# Side-chain replacements in a nanobody designed against pyrophosphatase

Target, pyrophosphatase: MSEIEDGVAAVSDIYARRFEIERDSGWYLAKLTEELGELTAADLKCAGKGRPNGKSAENLKRALADEAADLFAHLLLFCRDREIDLQEAVRDKWLSYLSAAEQAD

Starting nanobody, numbered sequentially along the chain: EVQLVESGGGVVQPGGSLRLSCAASGFFIGLSPLYWYRQAAGIERELIASITNSGRTKYVDSVKGRFTISRDNSENTMYLQMNSLRAEDTGLYYCAAPKPGSRALVNEDYGYWGQGTLVTVSS

Computed backbone of the complex, before any changes:
């Protein structure tokens, strides 16, 4: 996970430098909304409710996975910008419930 | 789906003015740098103006002082105001934006392009 987080951040830095993108706190938040919209559109195409544009079902599924990767990458960037340890947050909020629910004797 | 659609091209006399528009859908232009390119017959496309997501602009020397790039984030639209037009400004004008992600880094293509709007400067 940290290898992916660091790699995504490095790619984002290169991309922002190349295209002169200013990434303030609002930018990271707004990118999540944009990428969620793209994911939604890709999912509708897989369900046959959008325009497939001649793509095969396998190509549509690959596009869906690409959009999921984009959204996840931007969530990692947002958390990095806000100094959120996402893995720890998920562990504390979600996985601790699993441990509590399994405590029985 | 991302789309860029140019409009506002036409025929004008030398010294005239035109305002081109680039309407975007499928992404927020306020998050992205944006570019105007032009292509004269038999010549490759050339970058003529750019604007960053913070509003900083750049121009090639041949249009500096005559052309103004701008954008209206609330209308999700970029503009090119072209004044003091010359015969050499004749061509097909395109707007462009970079695709998100690492693919734009290995491909010098910006990724998203309009279909172009024709500007003809003739007497």
């Amino acid at each position: 996970m940290s290898e992916i987080e660091d790699g995504v951040a490095a790619v984002s830095d290169i991309y922002a430098r190349r295209f002169e993108i200013e990434r303030d706190s609002g930018w990271y938040l707004a990118k999540l909304t944009e990428e969620l919209g793209e994911l939604t559109a890709a999912d509708l195409k897989c369900a046959g409710k959008g325009r497939p544009n001649g793509k095969s079902a396998e190509n549509l599924k690959r596009a869906l996975a690409d959009e999921a990767a984009d959204l996840f990458a931007h969530l990692l960037l947002f958390c990095r910008d806000r100094e959120i340890d996402l893995q720890e947050a998920v562990r504390d909020k979600w996985l601790s419930y699993l441990s509590a629910a399994e405590q029985a004797d | 789906e991302v789309q860029l659609v140019e409009s506002g091209g036409g025929v004008v006399q030398p010294g005239g003015s035109l305002r081109l528009s680039c309407a975007a859908s499928g992404f927020f232009i306020g998050l992205s740098p944006l570019y105007w390119y032009r292509q004269a017959a038999g010549i490759e496309r050339e970058l003529i103006a750019s604007i960053t997501n913070s509003g900083r602009t750049k121009y090639v020397d041949s249009v500096k002082g005559r052309f103004t790039i701008s954008r209206d984030n609330s209308e999700n639209t970029m503009y090119l105001q072209m004044n003091s037009l010359r015969a050499e400004d004749t061509g097909l004008y395109y707007c462009a934006a970079p695709k998100p992600g690492s693919r734009a880094l290995v491909n010098e293509d910006y990724g998203y392009w309009g279909q172009g709007t024709l500007v003809t400067v003739s007497s």

All structures and binding effects described here are computed, and none has been measured.

## Trial 1

The N53S/S54L/Y110G variant is predicted to lose much of its affinity relative to the starting design, which is the first template. In the template, CDR2 residues N53 and S54 both lie against target E22 and hydrogen bond to it, while binder Y110 makes no lasting contact. The variant cannot be placed reliably. Disruption of the polar pair may be responsible, but the three effects cannot be separated.

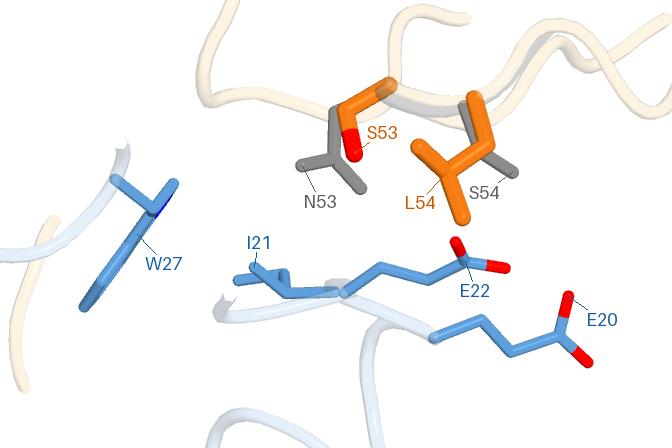
N53S/S54L overlaid on the template pose near target E20, I21, E22 and W27, with old side chains gray, new ones orange and target residues blue. Here and below, any dashes link polar atoms that lie close in one sampled model; the discussion ignores those that don't recur across predictions.

## Trial 2

F27Y/N53H is expected to give a far poorer binder than the template. Binder F27 originally rests on target E34, and binder N53 bonds to the backbone of target E22. No dependable binding mode emerges for the variant. A histidine ring may fit that backbone bond poorly, although the added tyrosine hydroxyl could also contribute.

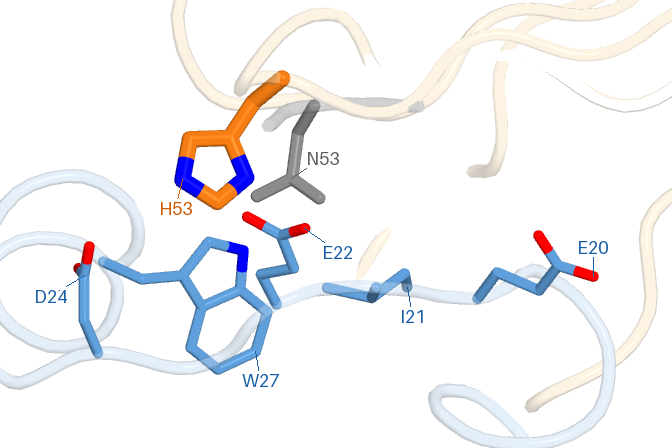
N53H near target E20, I21, E22, D24 and W27.

## Trial 3

In the model, F27R looks like a large step backward. The CDR1 ring that lies against target E34 gives way to a flexible, charged chain, and the complex becomes uncertain. Arginine could in principle pair with glutamate, but opposite charge alone apparently does not substitute for the ring.

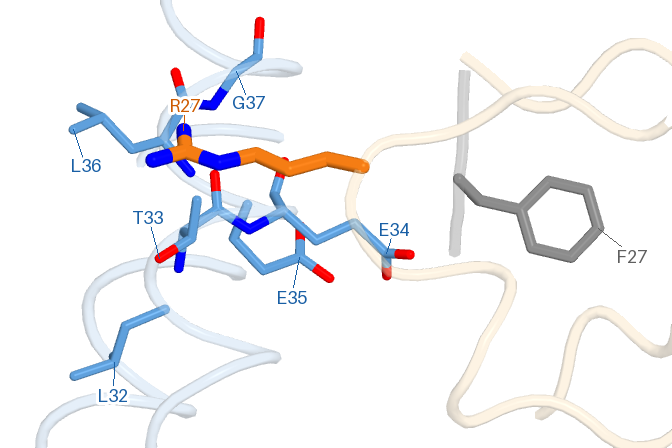
F27R overlaid on the template pose beside target residues L32 to G37.

## Trial 4

For L31V/S54N/P98Y, the predicted effect is reduced binding. Binder L31 normally spans target W27, A30 and K31, while binder S54 bonds to target E22 and binder P98 meets target F19. Valine may be too short or tyrosine too bulky, but without a reliable variant structure the cause remains open.

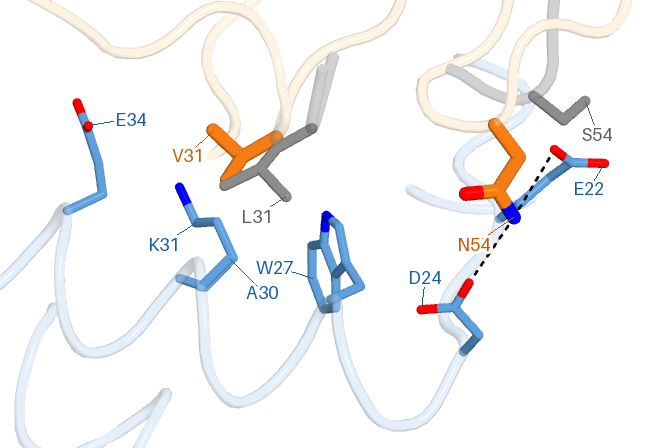
L31V/S54N near target E22, W27, A30 and K31.

## Trial 5

Computed binding by the P98L variant resembles that of the template. In CDR3, leucine retains the proline's contact with target F19 and also reaches Y15 and I21. Other contacts appear, but binder F28, S54 and K99 lose hydrogen bonds, so gains and losses may cancel. The starting design remains the template.

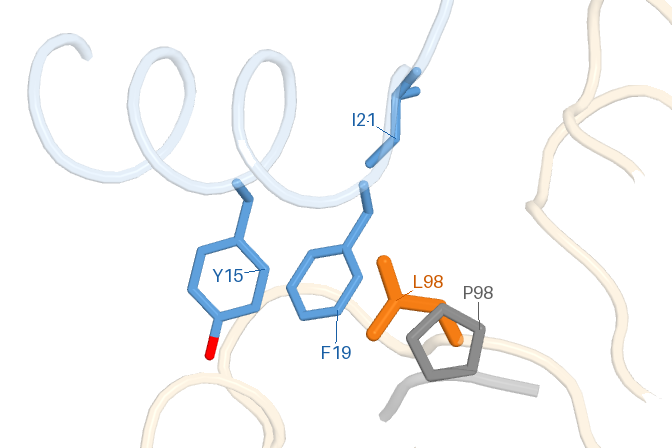
P98L near target Y15, F19 and I21.

## Trial 6

The P98L/P100I variant is predicted to gain affinity, and it becomes the template. Binder P100 only grazes the target, whereas I100 settles against target Y15, I21 and W27. Binder L98 makes the same contacts as in trial 5. Since P98L alone is neutral, the gain points to I100, at least alongside L98. Its branched hydrocarbon side chain probably suits this largely nonpolar patch by shielding it from water.

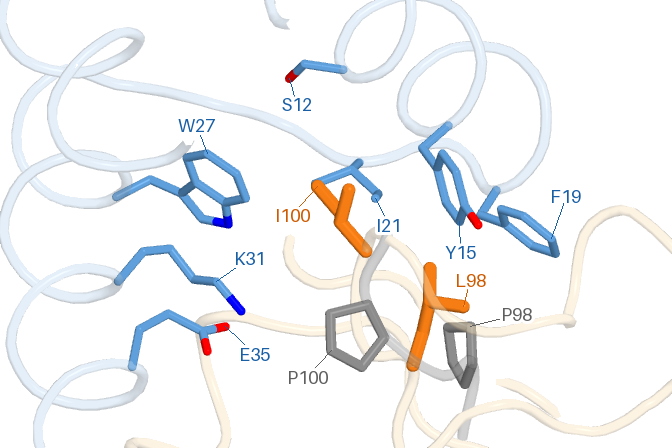
P98L/P100I near target Y15, F19, I21 and W27.

## Trial 7

K58A is expected to leave the binder on par with the template and is not retained. Alanine removes the salt bridge from binder K58 to target E20 and offers no contact in return. The bridge seems to contribute little, as is common when water competes for both charges.

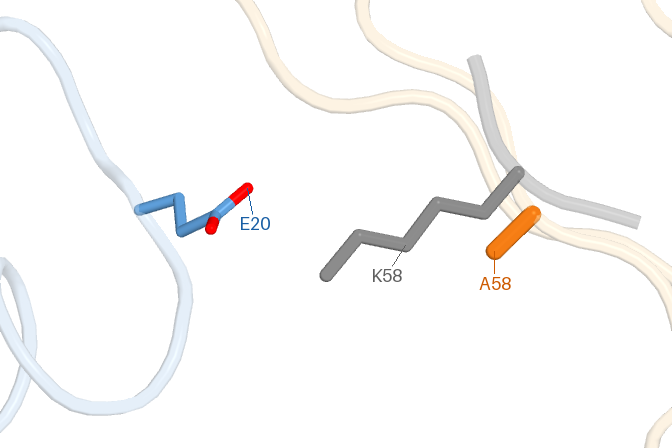
K58A beside target E20.

## Trial 8

The modelled S102P/V106I/N107D variant looks like an improvement, and all three replacements enter the template. Binder position 102 trades a backbone hydrogen bond to target Y15 for packing against target V11, while binder positions 106 and 107 make no consistent contact before or after. Binder F28 also recovers its backbone bond to target E34. Proline may add nonpolar contact and stiffen CDR3, but no single replacement can be credited.

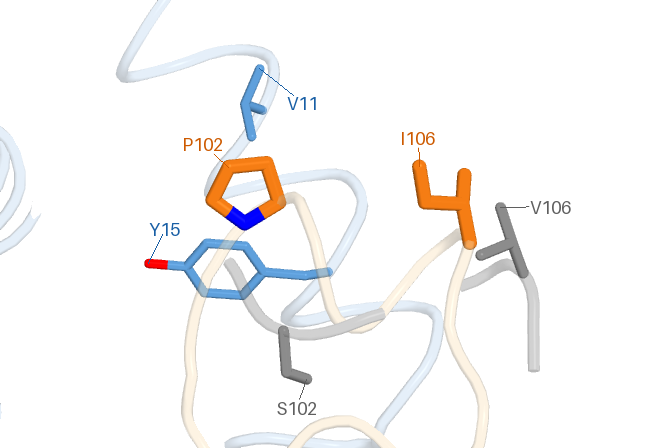
S102P/V106I near target V11 and Y15, with the previous binder overlaid on the new pose.

## Trial 9

For G111N, the predicted effect is enhanced binding, and the replacement is carried forward. Neither glycine nor asparagine at this CDR3 position holds a contact with the target, and a salt bridge from binder K99 to target E67 disappears. The contacts do not explain the gain.

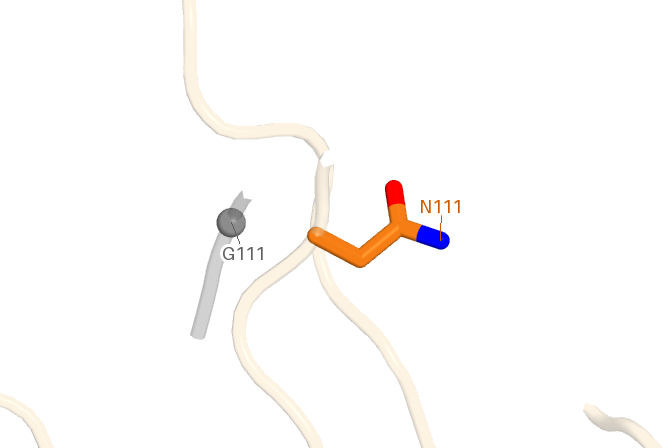
G111N, with no target residue close enough to be drawn.

## Trial 10

Computed binding by the L31E/Y35P/P102V variant falls far behind that of the template. There, binder L31 covers target W27, A30, K31 and E34, binder Y35 skims target F19, and binder P102 meets target V11. The variant has no well-defined placement. Glutamate would bring charge to a packed site beside target E34, and proline could distort the nanobody backbone, but any of the three replacements may contribute.

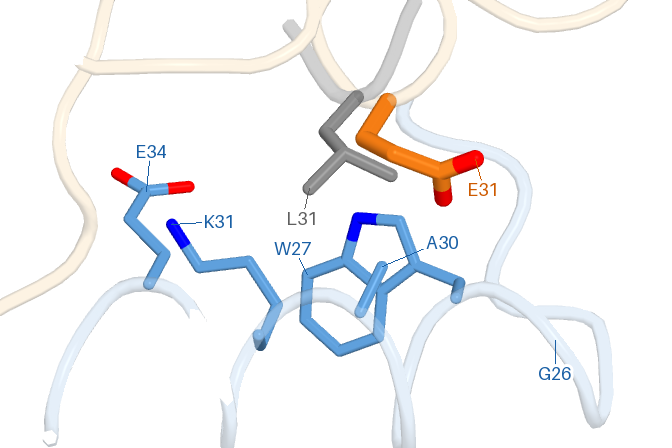
L31E near target W27, A30, K31 and E34.

## Trial 11

The I100F variant is predicted to lose affinity. Phenylalanine keeps the isoleucine's contacts with target Y15 and W27, leaves I21, reaches K31 and H74, and adds a backbone bond to Y15. Meanwhile, binder F28 loses its bond to target E34. The larger ring appears to shift the fit in a way that its new contacts do not repay.

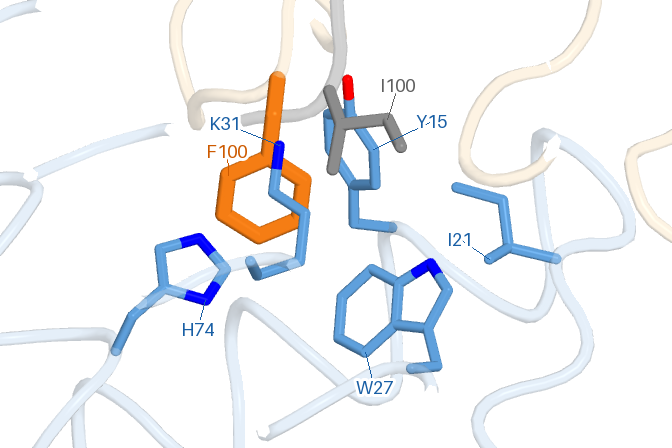
I100F among target Y15, I21, W27, K31 and H74.

## Trial 12

F28Y/L98D/G101Y is expected to give a much poorer binder than the template. Before the change, binder F28 engages target E34, binder L98 lies on target F19, and binder G101 brushes target Y15. No trustworthy complex is obtained afterward. A carboxylate against a phenyl ring and a bulky residue in place of glycine are both plausible liabilities, though neither is tested alone.

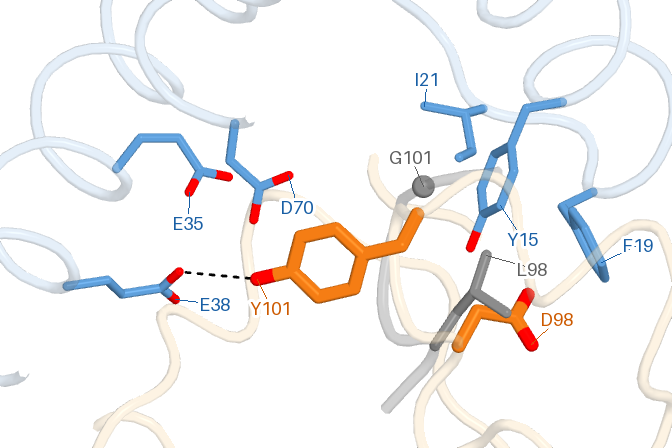
L98D/G101Y near target Y15, F19, I21, E35 and E38.

## Trial 13

In the model, K58N looks neutral, and the template is unchanged. Asparagine gives up the salt bridge to target E20 and forms no stable alternative. Together with K58A, this suggests that the lysine is dispensable.

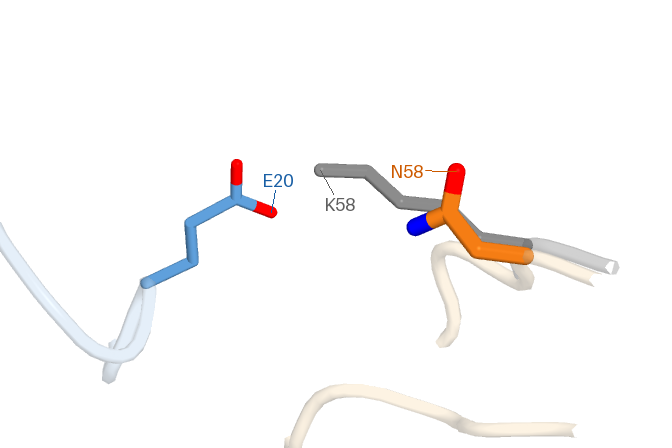
K58N beside target E20.

## Trial 14

For R56H/I100Y, the predicted effect is greatly reduced binding. Binder position 56 loses only a marginal contact with target E20. Binder Y100 behaves like F100, leaving target I21 for K31 and H74, and new backbone bonds to target Y15 fail to compensate. This is consistent with a poor fit for aromatic rings here, although R56H may share in the loss.

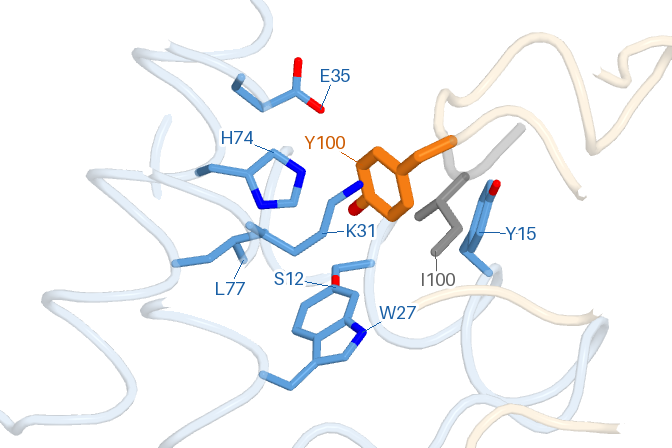
I100Y among target Y15, W27, K31 and H74.

## Trial 15

Computed binding by the S54T/K58Y/I100F variant trails that of the template by a wide margin. Binder T54 still rests on target E22, binder Y58 lacks the bridge to target E20, and binder F100 now misses both target I21 and W27, lying instead against S12, Y15 and H74. The loss exceeds that for I100F alone, suggesting that one or both CDR2 replacements add a cost in this combination.

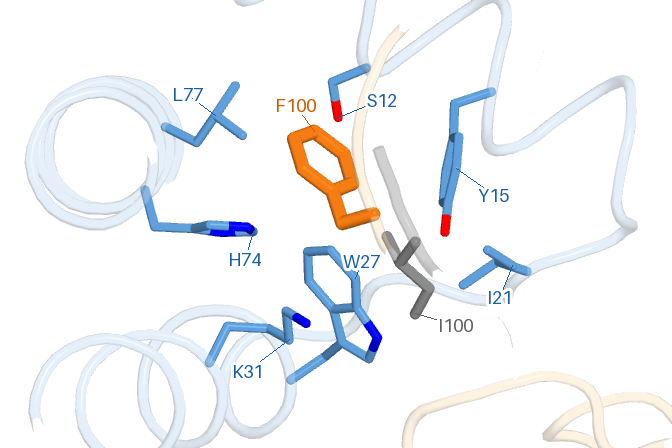
I100F near target S12, Y15, I21, W27 and H74.

## Trial 16

The P102Y variant is predicted to lose a great deal of affinity. Proline sits against target V11, whereas tyrosine makes only glancing contact with target V11 and D70, and binder F28 loses its bond to target E34. The site probably favors the compact shape of proline, its backbone restraint, or both.

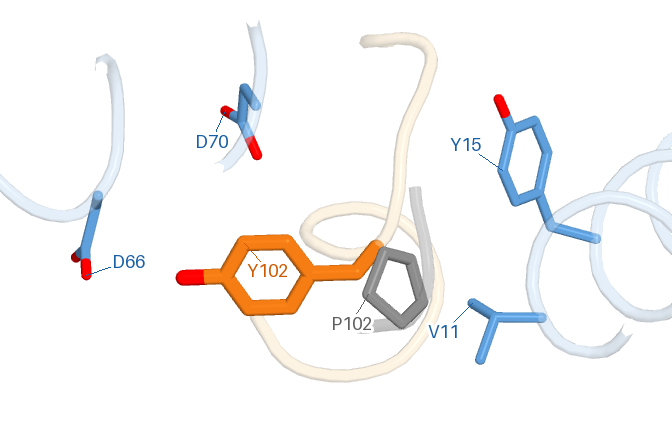
P102Y near target V11, Y15, D66 and D70.

## Final design and target preferences

The best design is the template from trial 9, which carries P98L/P100I/S102P/V106I/N107D/G111N. It is predicted to bind far better than the starting nanobody, and its interface is modelled with moderate confidence.

Final sequence: EVQLVESGGGVVQPGGSLRLSCAASGFFIGLSPLYWYRQAAGIERELIASITNSGRTKYVDSVKGRFTISRDNSENTMYLQMNSLRAEDTGLYYCAALKIGPRALIDEDYNYWGQGTLVTVSS

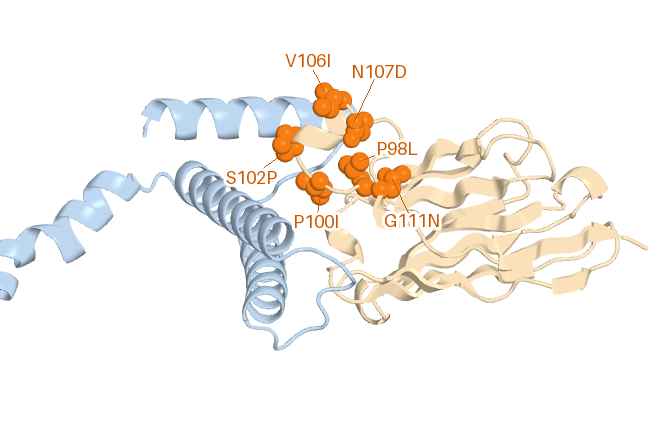
The final complex, with the target pale blue, the binder pale orange and side chains that differ from the start as orange spheres.

The predictions favor a CDR3 that presents small to medium nonpolar side chains. Isoleucine at binder position 100 bridges target Y15, I21 and W27, and proline at 102 covers target V11; these two choices have the most direct support. Binder L98 and A104 meet target F19, although proline serves equally well at 98 in the starting design, and binder L105 lies along target I14, Y15 and R18. Asparagine is favored at binder position 111 without an evident contact.

The other loops complete the modelled interface. In CDR1, aromatic F28 and aliphatic L31 lie against the target helix from W27 to E34, and P33 meets target I21. In CDR2, the small polar N53 and S54 engage target E22. Keeping these residues is the cautious choice, since P33 is untested and the others are replaced only in combinations. The salt bridge from binder K58 to target E20 appears optional.

The predictions disfavor aromatic rings at binder position 100, tyrosine at 102 and arginine at 27, and less certainly acidic residues at 31 and 98. Overall, they favor a close nonpolar fit over added bulk or charge.